# Fitting a nanobody to the helices of NarL

This site on the bacterial nitrate/nitrite response regulator NarL mixes two kinds of chemistry. Methionine and isoleucine offer a greasy helical surface, but glutamates and other polar groups lie right beside them. A binder has to cover the first without leaving the second short of partners.

Target sequence: MATRPGSIDELTPREMDVLRLLGQGLPNRQIAARLDINERTVKYHVSAILAKLEASNRTEAIMRAIERGLITLEG

Starting nanobody: EVQLVESGGGLVQAGESLRLSCAASGSLSNIKFTGWYRQPPGKQREGVAAILNNGLPVYAESVKGRFAISKANAKNTVYLQMNSLRPEDTAVYYCKVVDINGAYWGQGTQVTVSS

Modelled complex:
């Protein structure tokens, strides 16, 4: 049974793009420029990411994403 | 066995500074991040700051510009410099390290900021 499977369990491809850029330390304005979208759209993606990762802020979201293997910081 | 020990907490007046330390003992492999969380009285634990394995610091908006995280790799120690402290920063502060093998938590250190 997939209670809230599509709303919480998976990030969309665009949300994944945003999450990776969050992990690089980019502010919303730079994320918007990099993805060629407006800053308001980035804010909506960040809000969705926070909800799906059950994080209270972007720092916690980045930590949870790395811990869960959703992003890596290979450099 | 990995253990994390936080230190540097205490009672301070608003506007003062504290420096927290998180020292790791034991063997950590390929650290992904070291982070600080806090739990204010009667509230849920929240993320504060982290230093990622590429050296990038990240901060919660509420502490950005006042707190600074740094890492001394040779000592397996991460520091959280907390400046311009406010009563709302009062919390138990926890260190967390995530490496290839899992997640490790410290026991916490109390920070109390009085006006």
């Amino acid at each position: 049974m997939a209670t809230r499977p599509g709303s919480i369990d998976e990030l969309t491809p665009r949300e994944m793009d945003v999450l990776r850029l969050l992990g690089q330390g980019l502010p919303n304005r730079q994320i918007a420029a990099r993805l060629d979208i407006n800053e308001r759209t980035v804010k909506y993606h960040v809000s969705a990411i926070l909800a799906k990762l059950e994080a209270s802020n972007r720092t916690e979201a980045i930590m949870r994403a790395i811990e869960r293997g959703l992003i890596t910081l290979e450099g | 066995e990995v253990q994390l020990v936080e230190s540097g907490g205490g009672l301070v007046q608003a506007g003062e500074s504290l420096r927290l330390s998180c020292a790791a003992s034991g063997s950590l492999s390929n650290i992904k991040f070291t982070g600080w969380y806090r739990q204010p009285p009667g509230k849920q634990r929240e993320g504060v700051a982290a230093i990622l394995n590429n050296g990038l610091p990240v901060y919660a908006e509420s502490v950005k510009g006042r707190f600074a995280i740094s890492k001394a790799n040779a000592k397996n120690t991460v520091y959280l410099q907390m400046n311009s402290l406010r009563p709302e920063d009062t919390a138990v502060y926890y260190c967390k390290v995530v490496d290839i093998n899992g997640a490790y938590w410290g026991q916490g250190t109390q920070v109390t900021v009085s006006s």

All complexes here are computer models, and every binding outcome is a prediction drawn from them. Numbering runs sequentially along each chain rather than following an antibody scheme.

At the start, the nanobody's CDR1 and CDR2 loops cover much of the greasy surface, its framework hydrogen-bonds to the polar edge, and its CDR3 Lys96 forms a salt bridge with NarL's Glu67. Each step edits the best design so far, called the reference, and is compared with it.

## 1. What do G35L, L56Y and Y59F do together?

Result: They are predicted to impair binding severely. In the reference, CDR1's Gly35 grazes target Met63, while in CDR2 Leu56 rests on target Gln24 and Gly25, and Tyr59 makes a backbone hydrogen bond to target Thr59. The variant has no reliable placement, and no single edit can be blamed.

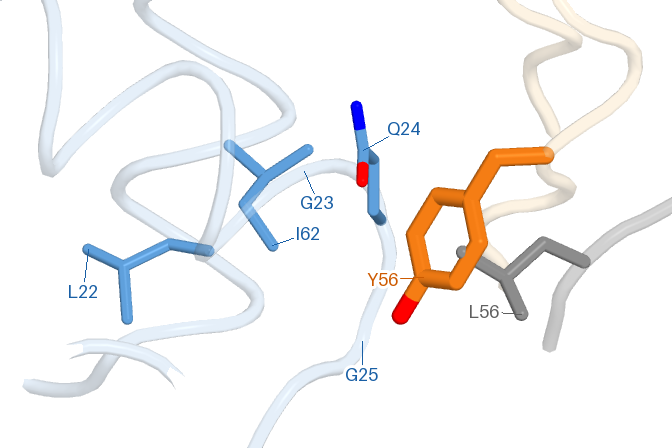
L56Y near target Gln24 and Gly25, with the old side chain gray, the new one orange and target residues blue. Throughout, dashed lines are the polar contacts of just the one model drawn; the description keeps to bonds found in a majority of the models.

## 2. What happens with N53S?

Result: The edit is predicted to be beneficial. Asn53 in CDR2 lies against target Leu73, which the smaller serine only brushes. Less polar bulk beside a leucine may help, though the contacts alone do not explain the gain. This becomes the reference.

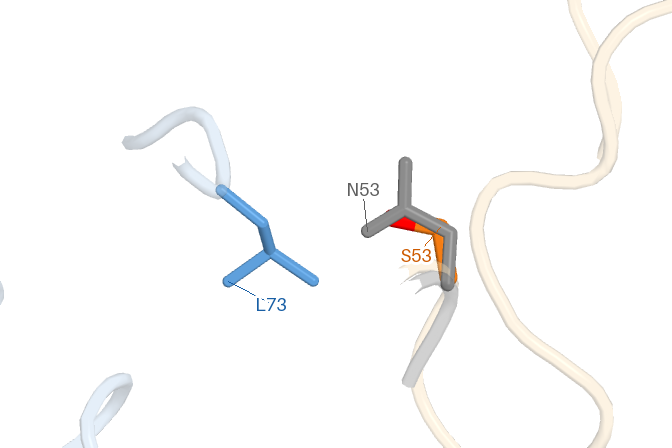
N53S beside target Leu73.

## 3. How does F33M fare?

Result: It is far inferior by the score. CDR1's Phe33 sits on target Met63 and Ile66, and with methionine the model finds no convincing complex. A flexible chain probably cannot replace the ring's broad, rigid face.

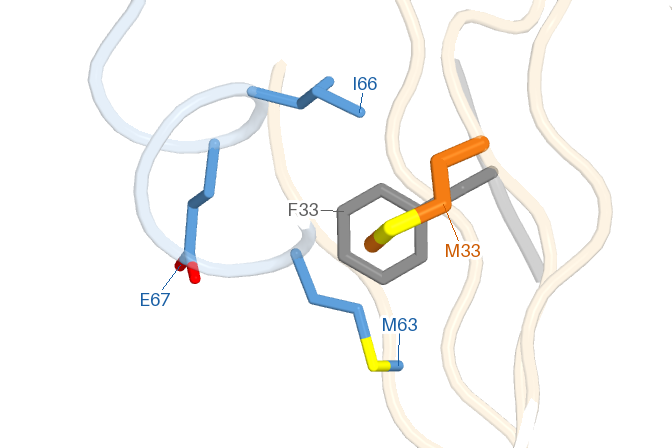
F33M with target Met63, Ile66 and Glu67.

## 4. What follows from S53F, N54M and L56Q?

Result: The trio is predicted to be strongly deleterious. In CDR2, Ser53 and Asn54 border target Leu73, and Leu56 meets target Gln24. Two positions turn greasy and one polar, and the docking becomes uncertain. Their effects cannot be separated.

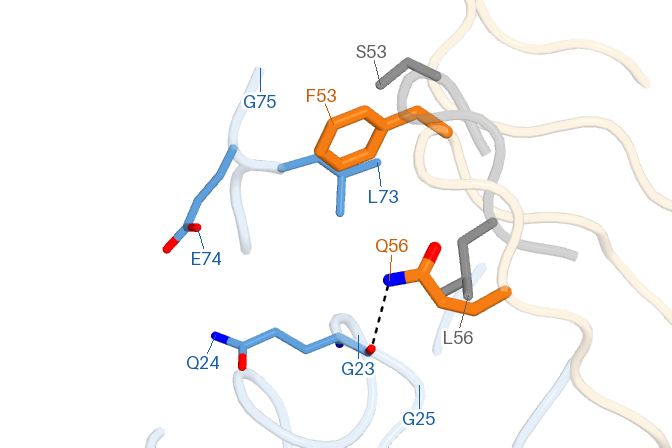
L56Q and S53F near target Gln24, Gly25 and Leu73.

## 5. What does F33I do?

Result: Predicted binding suffers badly. No dependable pose replaces Phe33's contacts with target Met63 and Ile66. Isoleucine is hydrophobic too, but its branched shape may not span both residues.

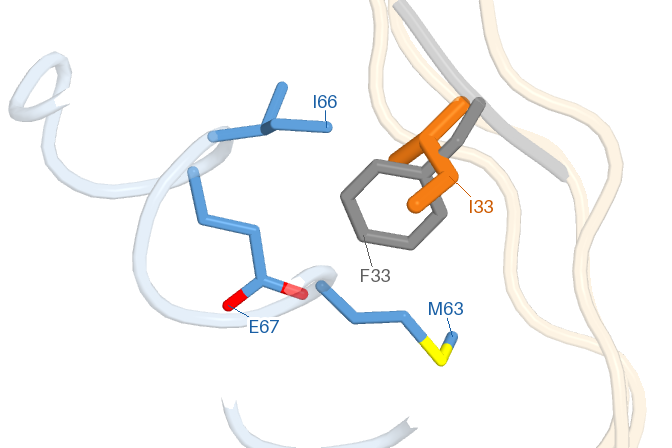
F33I with target Met63, Ile66 and Glu67.

## 6. What is the effect of K32N?

Result: The edit is predicted to impair binding sharply. CDR1's Lys32 leans on target Ile66, plausibly through the hydrocarbon stretch of its side chain. Asparagine is short and polar, and the variant cannot be placed with confidence.

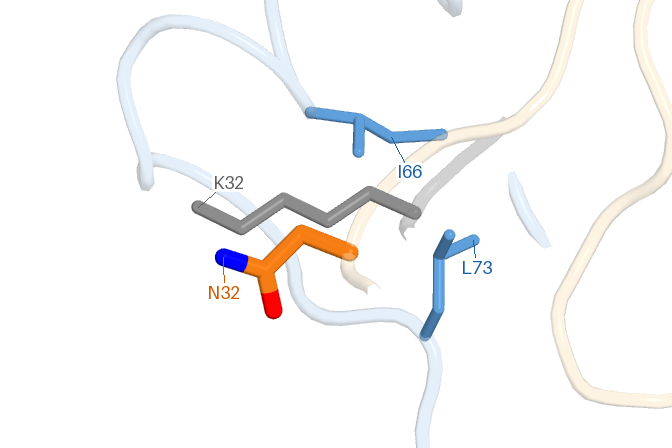
K32N near target Ile66 and Leu73.

## 7. How does F33L compare?

Result: It is much inferior by the score. Leucine also yields no trustworthy complex. With three nonaromatic replacements faring alike, target Met63 and Ile66 seem to favor the ring itself.

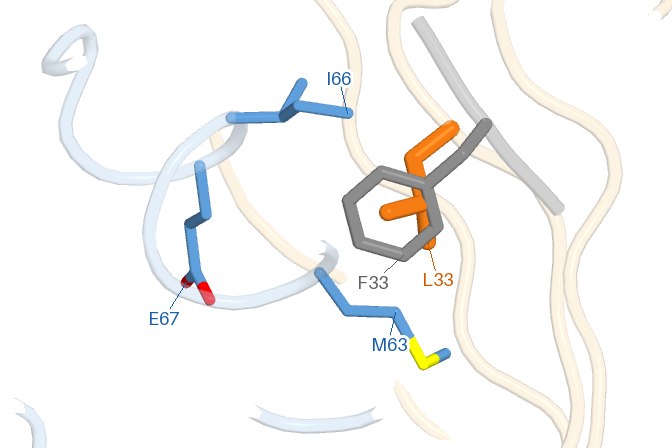
F33L with target Met63, Ile66 and Glu67.

## 8. What changes with N54Y?

Result: The edit is predicted to be deleterious. Asn54 in CDR2 touches target Leu73, whereas tyrosine lies against Glu74 and Gly75 at the end of the target chain. That polar, probably mobile tail may offer a ring little reward.

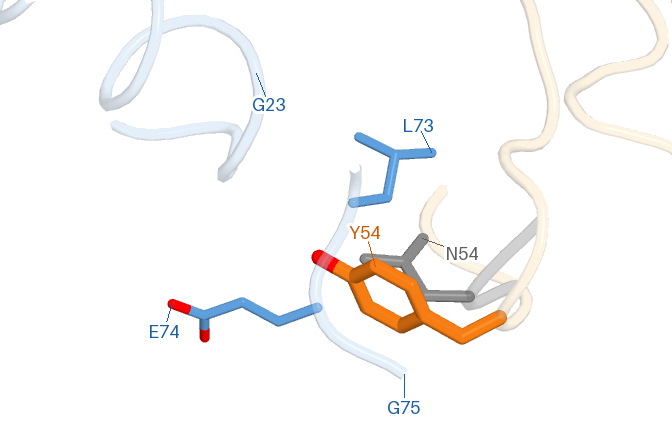
N54Y near target Leu73, Glu74 and Gly75.

## 9. What comes of S53G, G55E and A103S?

Result: Together they are predicted to impair binding greatly. CDR2's Ser53 skims target Leu73, Gly55 has no lasting contact, and CDR3's Ala103 just reaches target Glu67. The variant's position is unresolved. Moving a glycine could reshape CDR2, but no edit is isolated.

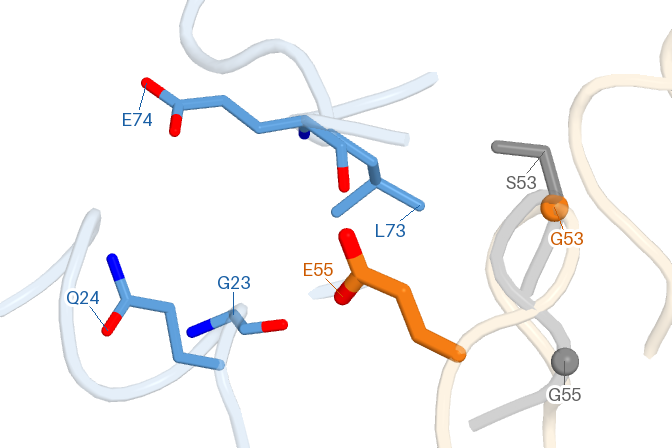
G55E and S53G, laid onto the earlier design's pose, near target Gln24, Leu73 and Glu74.

## 10. What does L52M bring?

Result: It is predicted to be highly deleterious. CDR2's Leu52 nestles among target Ile62, Ile66 and Leu73, and methionine gives no credible arrangement. Both are greasy, so leucine's compact shape probably matters.

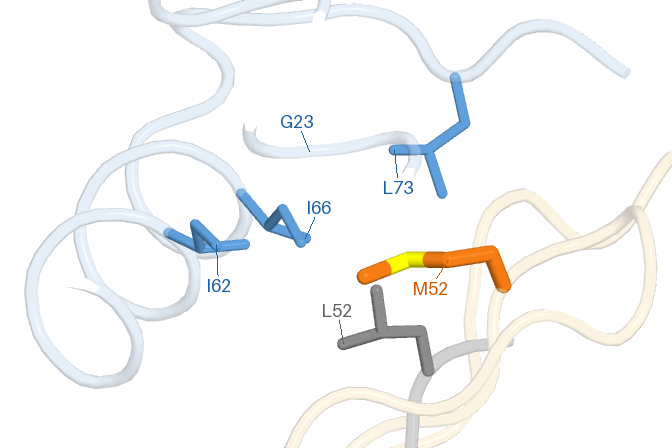
L52M among target Ile62, Ile66 and Leu73.

## 11. How does V98F affect the complex?

Result: The edit is predicted to improve binding. Val98 in CDR3 contacts target Glu67, while phenylalanine reaches Ile66 as well. The nanobody's Leu52 loses its contact with Ile66, but the ring's wider cover apparently outweighs that. This is the new reference.

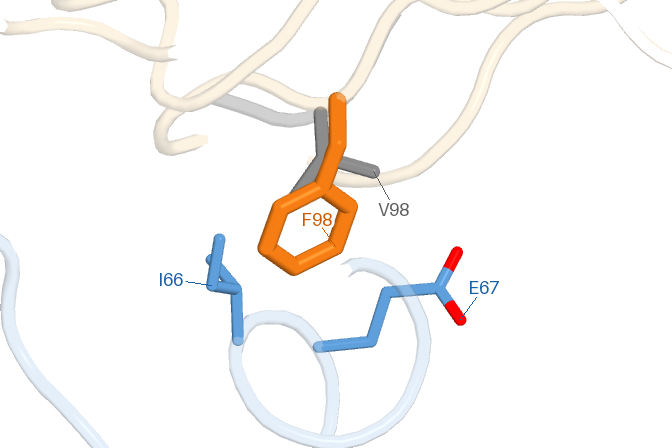
V98F beside target Ile66 and Glu67.

## 12. What happens with G35F?

Result: The variant is far inferior by the score. CDR1's Gly35 lies just within reach of target Met63, and with phenylalanine no clear pose emerges. There is probably no room for a ring here.

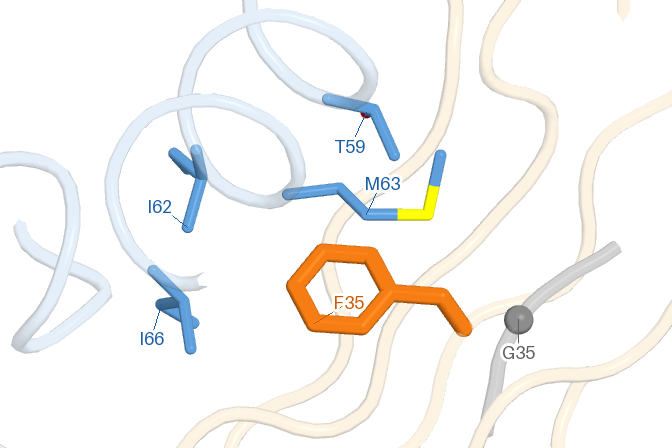
G35F near target Thr59, Ile62, Met63 and Ile66.

## 13. What do K32H, G35A and L52R do together?

Result: A large loss of binding is predicted. The nanobody's Lys32 meets target Ile66, Gly35 edges Met63, and Leu52 touches Ile62 and Leu73. The variant docks unreliably. Arginine's charge among greasy residues is one suspect, but the other edits may contribute.

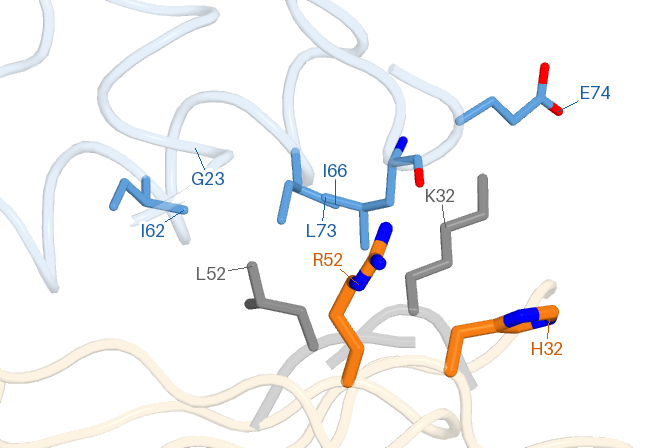
L52R and K32H, laid onto the earlier design's pose, near target Ile62, Ile66 and Leu73.

## 14. What is the effect of T34S?

Result: It is predicted to be neutral. Neither threonine nor serine at this CDR1 position keeps a contact with NarL, so the lost methyl group seems to matter little. The reference stays.

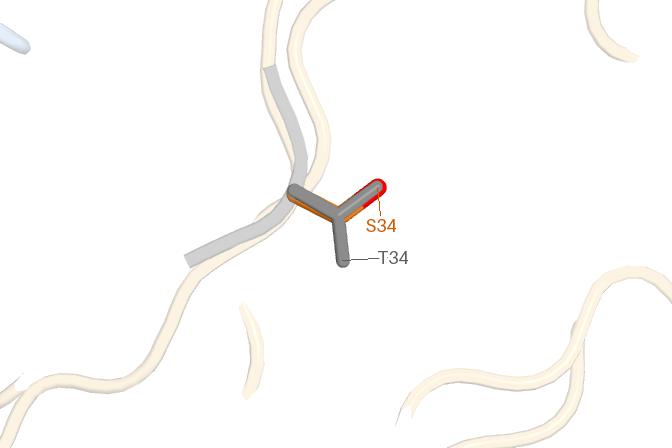
T34S, with no target residue close enough to draw.

## 15. How does K32S fare?

Result: The edit is predicted to impair binding. The nanobody's Lys32 presses on target Ile66, while serine only grazes Ile66 and Leu73. This again suggests that a long side chain helps, although the contacts do not show why asparagine costs more in step 6.

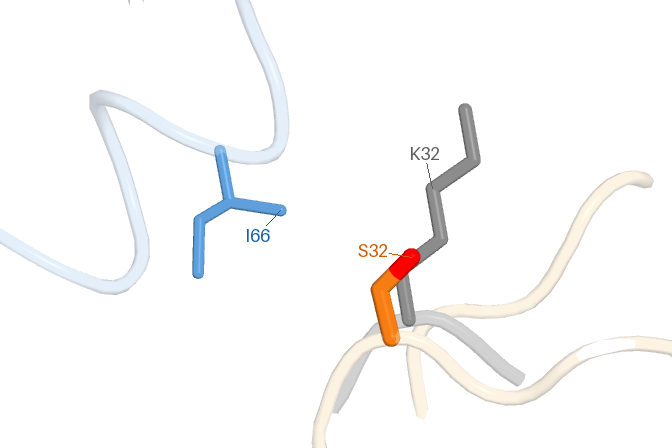
K32S beside target Ile66.

## 16. What changes with S29L?

Result: The score is essentially unchanged. Neither side chain at this CDR1 position holds on to NarL, so the added hydrophobic surface appears to go unused. The edit is not kept.

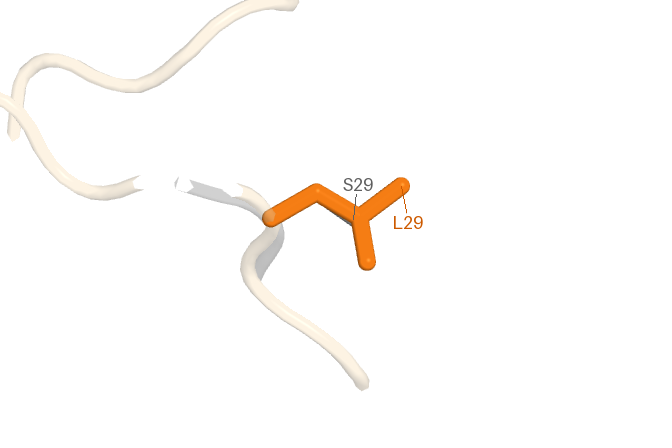
S29L, with no target residue close enough to draw.

## 17. What follows from K32S, Y59R and F98P?

Result: The set is predicted to be severely deleterious. The nanobody's Lys32 and Phe98 cover target Ile66, Phe98 also meets Glu67, and Tyr59 makes its backbone bond to target Thr59. No firm pose remains. K32S alone costs less, so the other two edits probably add to the damage.

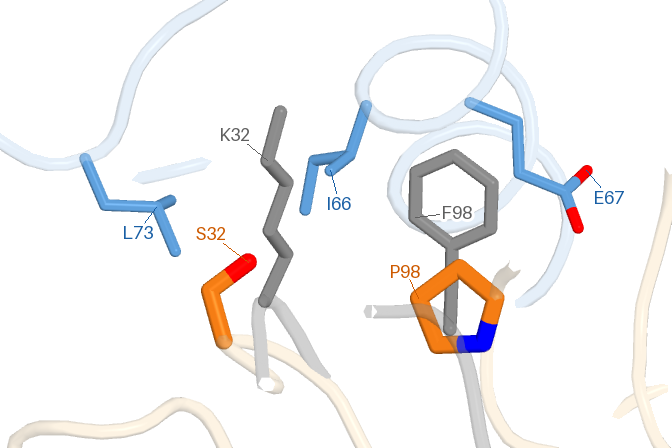
F98P and K32S, laid onto the earlier design's pose, near target Ile66, Glu67 and Leu73.

## 18. What comes of T34S, N54T and V58L?

Result: The combination is superior by the score and becomes the reference. CDR1's Ser34 stays clear of NarL. In CDR2, Thr54 lightly touches target Leu73, Glu74 and Gly75, where asparagine only brushes Leu73. Leu58 keeps valine's contacts with target Thr59 and Ile62, perhaps filling the space better, while Leu52 loses Ile62. Since T34S alone is neutral, the gain probably involves N54T, V58L or both.

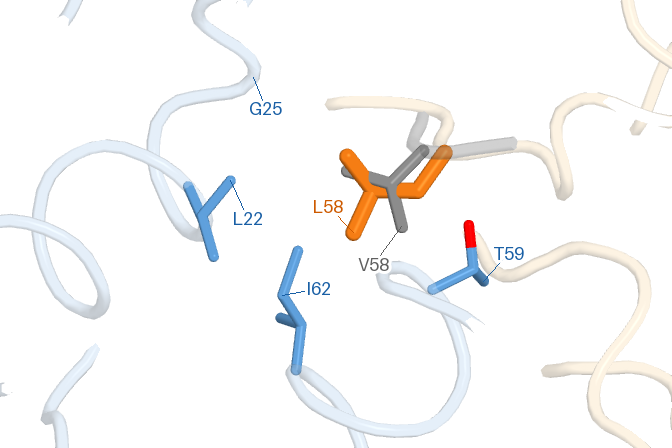
V58L near target Leu22, Gly25, Thr59 and Ile62.

## What this target wants from a binder

The best design comes from step 18 and carries T34S, N53S, N54T, V58L and V98F. It is far superior to the start by the score, and its interface is modeled with confidence.

Final nanobody: EVQLVESGGGLVQAGESLRLSCAASGSLSNIKFSGWYRQPPGKQREGVAAILSTGLPLYAESVKGRFAISKANAKNTVYLQMNSLRPEDTAVYYCKVFDINGAYWGQGTQVTVSS

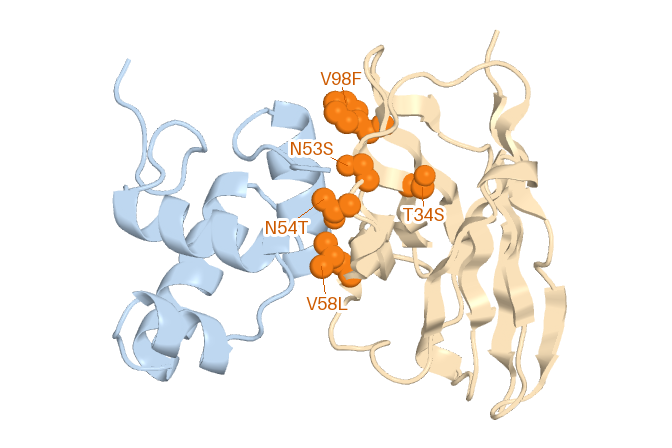
The final complex, with the target pale blue, the binder pale orange and side chains that differ from the start as orange spheres.

The predictions favor aromatic cover for the target's Met63, Ile66 and Glu67, supplied by the binder's Phe33 and Phe98, with the long Lys32 also on Ile66. Leucines suit the flanks: Leu52 on target Leu73, Leu58 on target Thr59 and Ile62, and Leu56 on target Gln24 and Gly25. Small polar residues suit binder positions 53 and 54.

Other contacts persist without being tested singly. The binder's Lys96 pairs with target Glu67, and its Tyr37 and Ala50 rest on target Met63. Backbone hydrogen bonds link binder Gly47 to target Asn57 and Glu60, and binder Tyr59 and Ala60 to target Thr59.

In the binder, the predictions argue against nonaromatic replacements at 33, short polar residues at 32, bulk at 35, methionine at 52 and tyrosine at 54. They favor hydrophobic side chains whose shape matches the surface they cover.